# Mutations in a minibinder against a Bacteroidota histidine phosphatase family protein

The target was a histidine phosphatase family protein from Bacteroidota.

Target sequence: MMFLPGDCSLNLQNTVLFLKPCFMFKQKIINLSSVLTIALLLASCSRNAIYIVRHAEKATANANMSSDVPLSADGEQRAQNLKKLLLDKNVQAIFSTPYIRTKSTAKPLSDATQVAVQLYSPKDTTDLFIARVKAIQKRNVLIVGHSNTVDGLVNKLMGQQLLTDLPETEYDNLFIVKRKGKKYSFEKRKY

Starting minibinder sequence: MTRKERELEALIEEIDRYFAQNNPVVQQQFQNIVQQYRQQMQQARQAGGGAGRQARRETIKDFAFEAQTFLEDYPEFRKKLKQFLQ

Backbone model:
Amino acid sequence: MMFLPGDCSLNLQNTVLFLKPCFMFKQKIINLSSVLTIALLLASCSRNAIYIVRHAEKATANANMSSDVPLSADGEQRAQNLKKLLLDKNVQAIFSTPYIRTKSTAKPLSDATQVAVQLYSPKDTTDLFIARVKAIQKRNVLIVGHSNTVDGLVNKLMGQQLLTDLPETEYDNLFIVKRKGKKYSFEKRKY
Amino acid sequence: MTRKERELEALIEEIDRYFAQNNPVVQQQFQNIVQQYRQQMQQARQAGGGAGRQARRETIKDFAFEAQTFLEDYPEFRKKLKQFLQ
Repeated sequence: MMFLPGDCSLNLQNTVLFLKPCFMFKQKIINLSSVLTIALLLASCSRNAIYIVRHAEKATANANMSSDVPLSADGEQRAQNLKKLLLDKNVQAIFSTPYIRTKSTAKPLSDATQVAVQLYSPKDTTDLFIARVKAIQKRNVLIVGHSNTVDGLVNKLMGQQLLTDLPETEYDNLFIVKRKGKKYSFEKRKY
Repeated sequence: MTRKERELEALIEEIDRYFAQNNPVVQQQFQNIVQQYRQQMQQARQAGGGAGRQARRETIKDFAFEAQTFLEDYPEFRKKLKQFLQ
């Protein structure tokens, strides 16, 4: 007996029609939930630390020597100390200016991690370099700069004037900018 | 040339004379930086107008940053260069 009750047949088509809205409503809820989940994951994915140092101590230049001299013995030890400090920090991007003193400061960590040193210009403390650094997500970063540039790098990353010119005699400052979603925090340590 | 540009050229000549007397190797390295600055300034002057003025200001600032980095061991010169970073 194939009697679909006339009211049941209408109810079955209404059920099918209501199921279509229910699927569309369920689809809208699922799509909205997916958008919220993606947004939360994107915010969670923007988590890293940016380590910023001045180059280590350099050798004393003699008359008729280049101003771009290698590190001193104390500077080589400081570069080794920087490596030891950062080995367990999962640094996966390393930036240096093209000077021997800055490249040599980065080299021990670069060699130990097999992370290549990427070059930037000392005058690239501009928004372009900052945007390049901020585009790095989930990877921790080392930046080696100069006494006249590292304060600007920190200030631009933080979006506020935290530092002024560094003393020419200080080589032991580790500046740490941490990113958690859209929030940046700053910490200064000695090393 | 503006007063800032003349003052920077005078400072460049002071630094060059110092290295000519004290370290000719560094003098040559410094002159390579100066030559690029002078070429960029010449190009900016040829642009003219507002774009030319902006390009000159940026070129002065870029030179001052690069010169300060080069002159790390010369705090008196680095101090004199600060006025050109603005």

All structures and binding outcomes described here were computational predictions, and none was measured experimentally.

## The Ser66–Ser67 loop and the Asn148 region of the target

In step 1, the binder mutation Gln29Glu was predicted to stabilize the complex. Gln29, in helix 2, had rested against target Ser66 and hydrogen-bonded to that residue and to the backbone of Ser67. Glutamate kept these interactions and added a hydrogen bond to the Ser67 side chain. A carboxylate with the same reach as the amide probably suited a loop offering both hydroxyl and backbone donors. This variant became the parent, the design on which further mutations were made and against which they were compared.

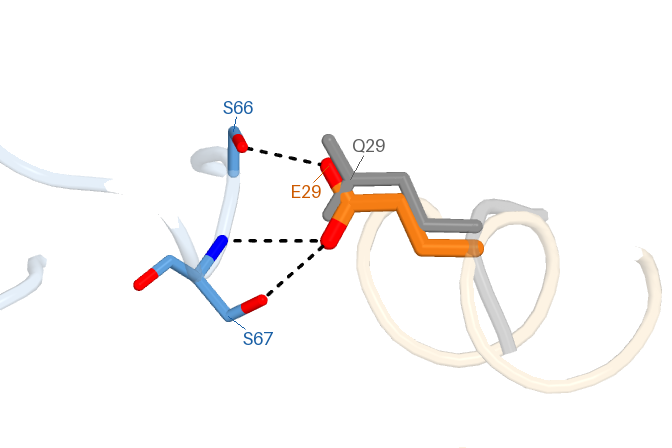
Gln29Glu beside target Ser66 and Ser67, with the old side chain in gray, the new one in orange and target residues in blue. These views use one predicted model apiece and draw its polar contacts as dashes; the description keeps to bonds found in a majority of the models.

Step 2, Gln68Ser in helix 3, left the ranking essentially unchanged. Glutamine had lain against target Asn148 and hydrogen-bonded to it, whereas the shorter serine only grazed it. Binder Asn23 also lost its packing against target Asn64. Neither interaction appeared essential in this setting, and the parent kept Gln68.

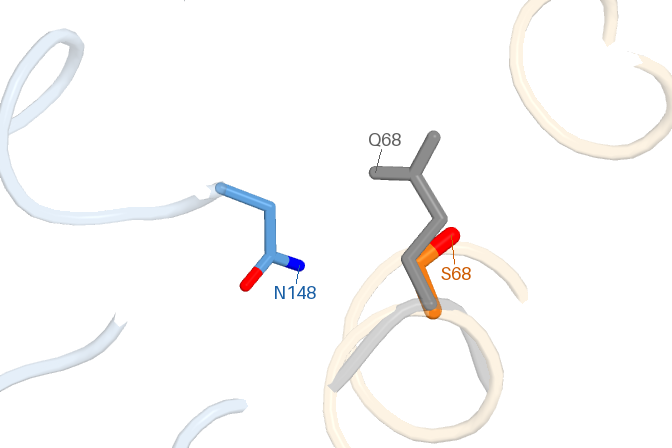
Gln68Ser shown with target Asn148.

Thr69Val, in step 3, was computed to be neutral and was not adopted. Valine resembles threonine in shape, and it preserved this helix 3 position's packing against target Tyr99, Pro122 and His146, along with the backbone hydrogen bond to Arg101. The bond to target Asn148 disappeared with the hydroxyl, and binder Arg78 lost its hydrogen bond to target Ser147. The hydroxyl therefore seemed dispensable when the shape was retained.

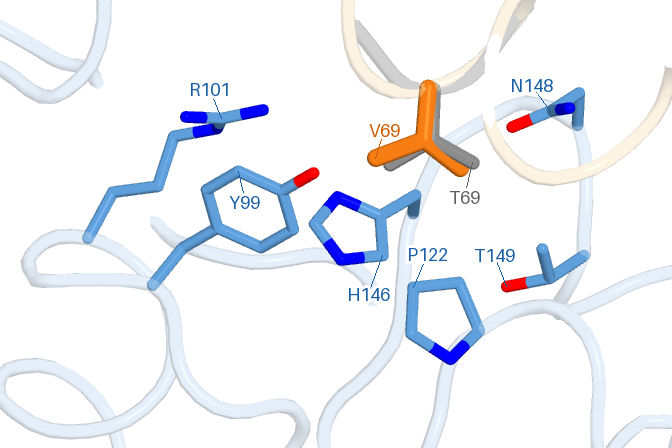
Thr69Val among target Tyr99, Arg101, Pro122, His146, Asn148 and Thr149.

Step 4 introduced Glu29Asn, which ranked far lower than the parent. The variant could not be placed reliably on the target, so its contacts were unknown. Asparagine is neutral and one methylene shorter than glutamate. Because neutral glutamine had also engaged target Ser66 and Ser67, insufficient reach was a likelier explanation than loss of charge alone. Glu29 was retained.

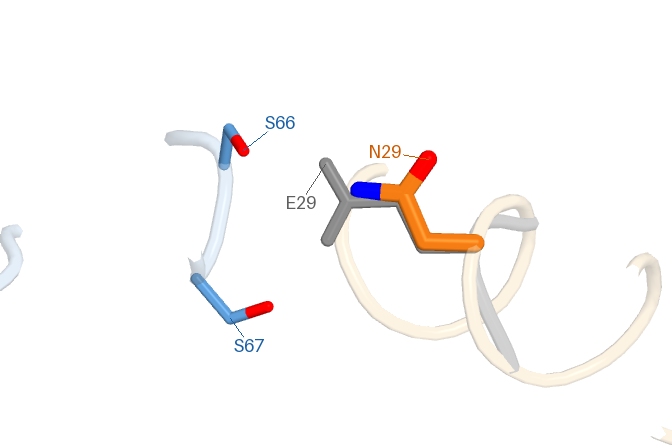
Glu29Asn near target Ser66 and Ser67, with the variant superimposed on the parent's pose.

## The target's basic cluster and the flanking loops

In step 5, Glu72Ile was predicted to destabilize the complex severely and was rejected. Glu72, in the binder loop after helix 3, had formed salt bridges with target Arg54 and Arg101 and a hydrogen bond with His55, despite lying near the like charge of target Glu168. No dependable binding arrangement emerged with isoleucine. A hydrocarbon side chain can neither pair with arginine charges nor accept hydrogen bonds, which probably accounted for the loss.

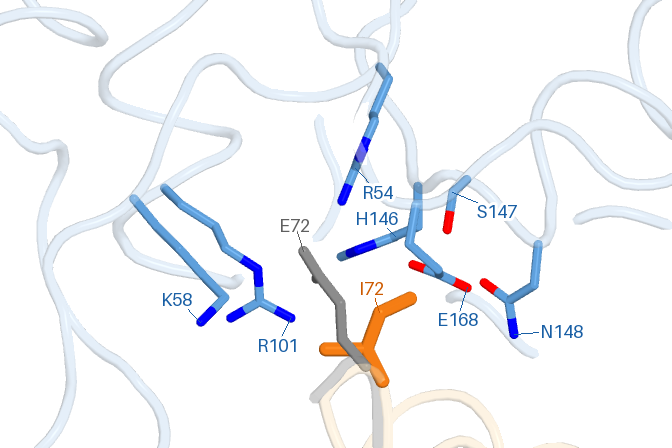
Glu72Ile with surrounding target residues, including Arg54, Lys58, Arg101 and Glu168.

Lys61Ser, in step 6, made no appreciable difference to predicted binding. Neither side chain at this helix 3 position held a persistent contact with the target. Binder Glu66 stopped packing against target Lys123, without evident cost, and the parent stayed as it was.

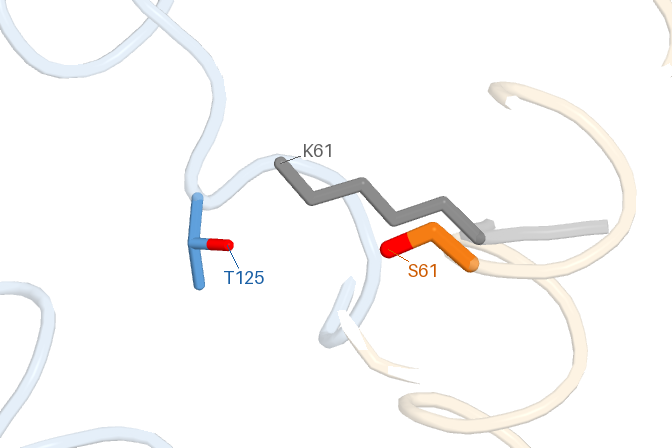
Lys61Ser shown with target Thr125.

Step 7, Val26Lys in helix 2, was computed to be unfavorable, and valine was kept. Both residues lay against target Ser67, but the variant lost the packing between binder Asn23 and target Asn64. That loss had been tolerated in step 2, so the contacts did not fully explain the result. A long, charged side chain may have fitted less comfortably against this loop than compact valine.

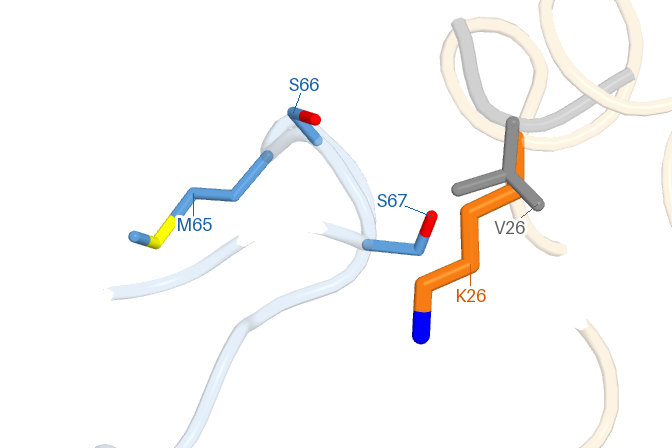
Val26Lys beside target Met65, Ser66 and Ser67.

Glu72Leu, in step 8, was predicted to impair binding greatly and was discarded. As with isoleucine, the binder's position on the target was left uncertain. Leucine branches farther from the backbone, so the shared outcome argued against a problem peculiar to isoleucine's shape. It pointed instead to removal of the carboxylate that had engaged target Arg54, His55 and Arg101.

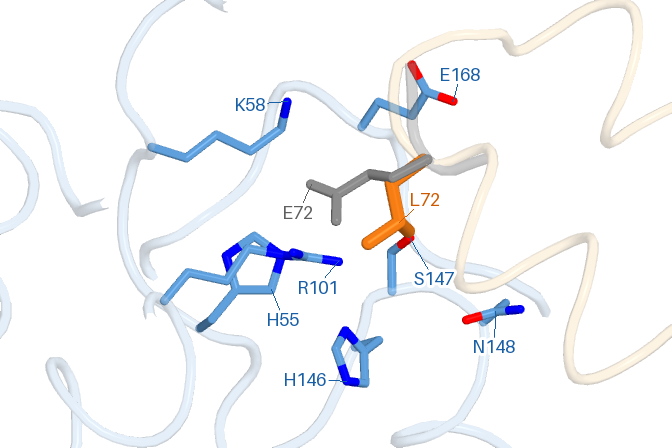
Glu72Leu with surrounding target residues, including His55, Lys58, Arg101 and Glu168.

## The margins of the interface and the serine loop

Step 9 introduced Phe70Met in helix 3, and the variant ranked higher than the parent. Both side chains made only glancing contact with target Ser67 and Tyr99. The visible change lay at binder Asn23, which gave up its packing and hydrogen bond at target Asn64 and bonded instead to the backbones of Asn62 and Ala63. Flexible methionine may have let the binder settle differently, although the local contacts offered no clear explanation. The new parent carried Gln29Glu + Phe70Met.

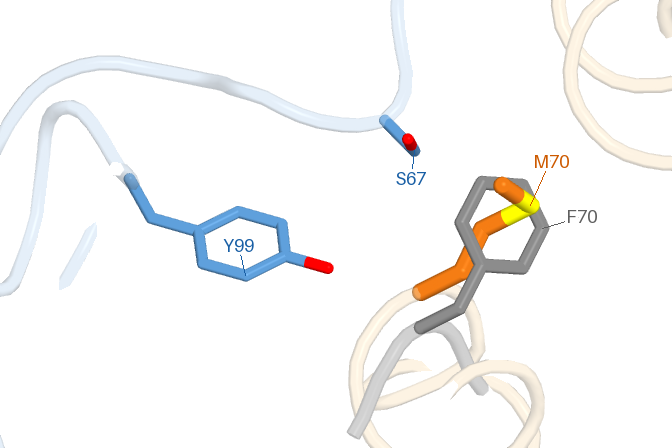
Phe70Met near target Ser67 and Tyr99.

With Lys79Arg in step 10, the ranking stayed about level. This helix 4 position had no sustained contact with the target before or after the mutation, and its positive charge was conserved, both consistent with a neutral outcome. The mutation was not carried forward.

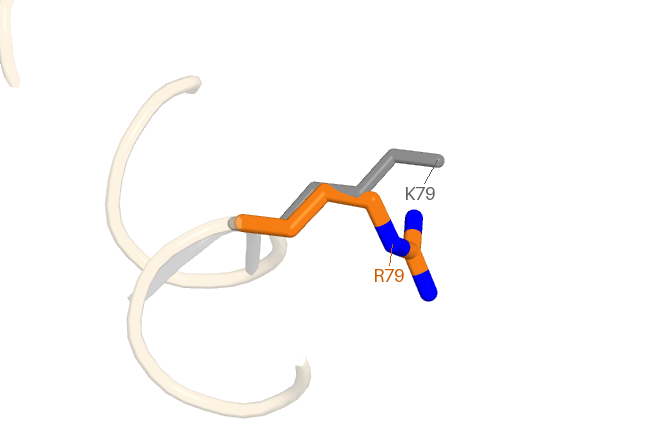
Lys79Arg, with no target residue near enough to be drawn.

In step 11, Asp62Gly was computed to be favorable. Aspartate, in helix 3, had packed against target Lys123 without forming a salt bridge, and glycine scarcely reached that residue. Binder Asn23 regained its packing against target Asn64, while losing its hydrogen bond to the Asn62 backbone and its packing against Ala63.

Glycine usually costs helix stability, and these contacts did not readily account for the gain. One possibility was that it removed a carboxylate poorly compensated at the interface. The parent became Gln29Glu + Asp62Gly + Phe70Met.

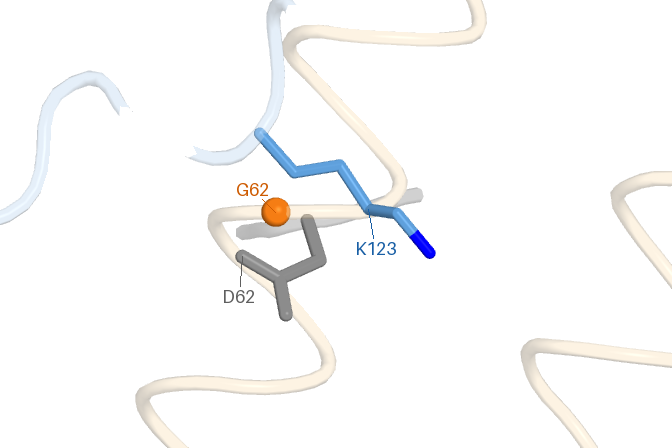
Asp62Gly shown with target Lys123.

Glu29Ala, in step 12, was predicted to destabilize the complex strongly. Alanine made no lasting contact with the target, so the packing against Ser66 and the side-chain hydrogen bonds to both serines were gone. Binder Met70 gained a backbone hydrogen bond to target Ser67, and binder Asn23 shifted its packing from target Asn64 to Ala63, but these changes did not compensate. Together with the glutamine and asparagine variants, this suggested that position 29 needed both length and a polar tip. Glutamate remained in the parent.

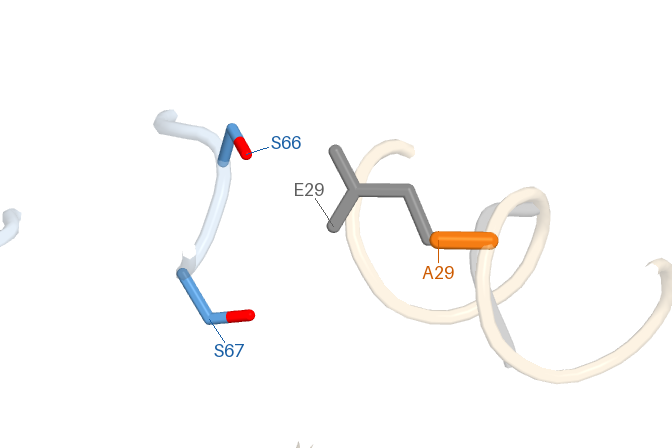
Glu29Ala beside target Ser66 and Ser67.

## Target Lys123 and Lys58

Step 13, Gln36Glu in helix 2, ranked about the same as the parent and was not kept. Glutamine had only brushed target Lys123, whereas glutamate formed a salt bridge with it. An ion pair with a flexible loop lysine may have returned little more than it cost to displace water and restrict the side chains.

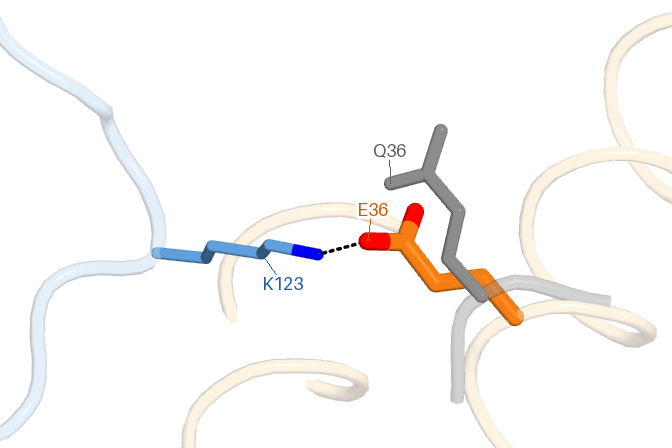
Gln36Glu shown with target Lys123.

Asp73Ile, in step 14, was predicted to impair binding. This binder loop residue had formed a salt bridge with target Lys58, and isoleucine replaced it with simple packing against the lysine. Neighboring binder Glu72 picked up a salt bridge to Lys58, which evidently did not make up the difference. The basic cluster seemed better matched by adjacent acidic residues than by a shared carboxylate, and Asp73 was retained.

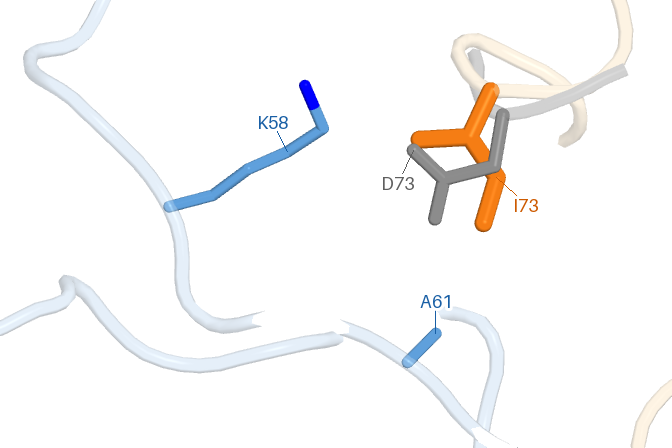
Asp73Ile near target Lys58 and Ala61.

In step 15, Gln40Glu had no clear effect on the predicted stability of the complex. Here too, a marginal contact between helix 2 and target Lys123 became a salt bridge. Binder Asn23 and Lys61 also gained packing against target Ala63 and Thr125, respectively. As in step 13, offering Lys123 an additional acidic partner appeared to bring little net benefit, and the parent was unchanged.

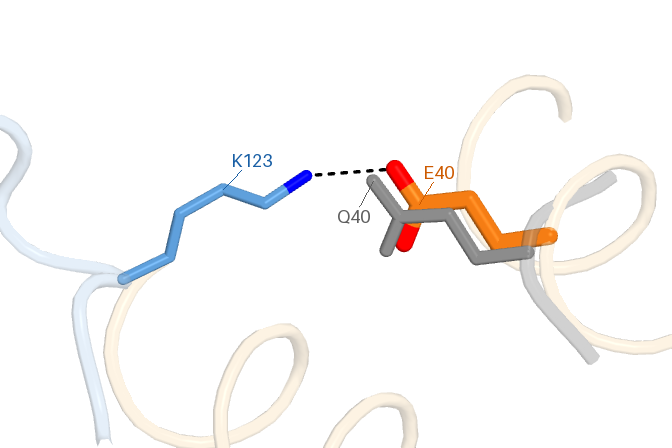
Gln40Glu shown with target Lys123.

## The Asn148–Thr149 loop of the target

Phe65Met, in step 16, was computed to be neither favorable nor unfavorable. Methionine preserved this helix 3 position's backbone hydrogen bond to target Asn148 and its packing against Thr149, while binder Asn23 gained contact with target Ala63. The aromatic ring seemed unnecessary when another sizeable nonpolar side chain took its place. The parent kept Phe65.

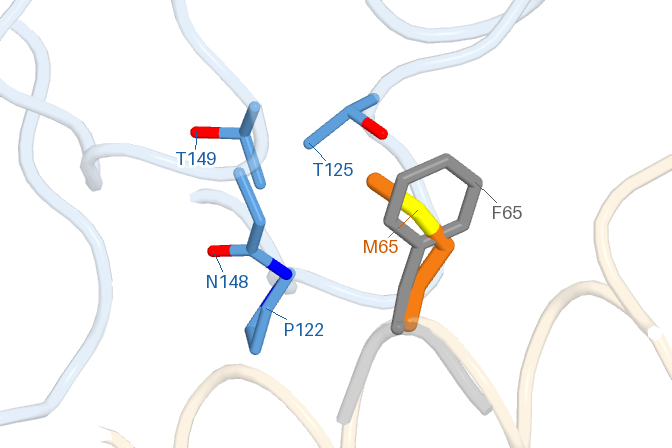
Phe65Met among target Pro122, Thr125, Asn148 and Thr149.

Step 17 introduced Gln68Tyr, which ranked lower and was not adopted. Tyrosine still lay against target Asn148 but did not hydrogen-bond to it, and the backbone bond from binder Phe65 to Asn148 was lost as well. Serine had given up the glutamine's hydrogen bond without penalty in an earlier parent. The likelier cause was therefore the bulky ring disturbing the fit of helix 3 against this loop.

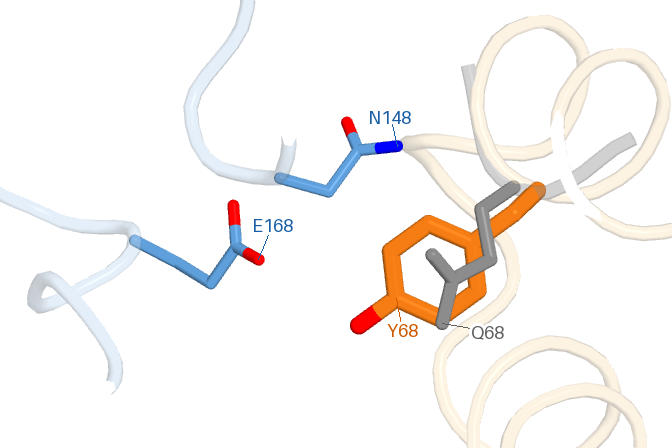
Gln68Tyr near target Asn148 and Glu168.

## The interface as a whole

The best design was Gln29Glu + Asp62Gly + Phe70Met. It ranked far higher than the starting minibinder, and its interface was predicted with confidence.

Final sequence: MTRKERELEALIEEIDRYFAQNNPVVQQEFQNIVQQYRQQMQQARQAGGGAGRQARRETIKGFAFEAQTMLEDYPEFRKKLKQFLQ

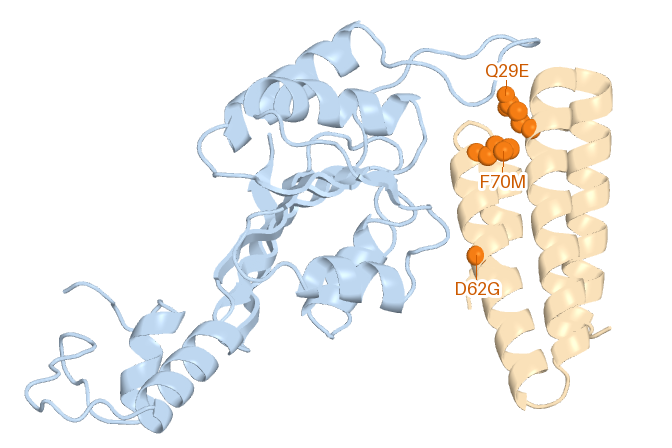
The whole final complex, with the target in pale blue, the binder in pale orange and the side chains that differ from the start as orange spheres.

The predictions favored a binder anchored by acidic side chains at positions 29 and 72. Position 29 needed a long hydrogen-bonding residue to reach target Ser66 and Ser67: glutamate ranked above glutamine, while asparagine and alanine were strongly disfavored. Position 72 called for glutamate facing target Arg54, His55 and Arg101, supported by binder Asp73 against target Lys58. The aliphatic replacements tried at 72 and 73 were all predicted to impair binding, most severely at 72.

Along binder helix 3, fit appeared to matter more than individual side-chain hydrogen bonds. The predictions accepted phenylalanine or methionine at 65, glutamine or serine at 68, and threonine or valine at 69. They preferred glycine to aspartate at 62 and methionine to phenylalanine at 70, for reasons the contacts left unclear. Binder Asn23 and Val25 also lay against the target loop around Asn64, and binder Glu66, Arg78 and Lys82 paired with target Lys123, Glu168 and Asp165, respectively, although these positions were not varied.

Added salt bridges to target Lys123 and mutations at the noncontacting binder positions 61 and 79 brought no computed benefit. Overall, the predictions favored keeping the carboxylates at 29, 72 and 73, and avoiding a long, charged lysine at 26 or a bulky tyrosine at 68.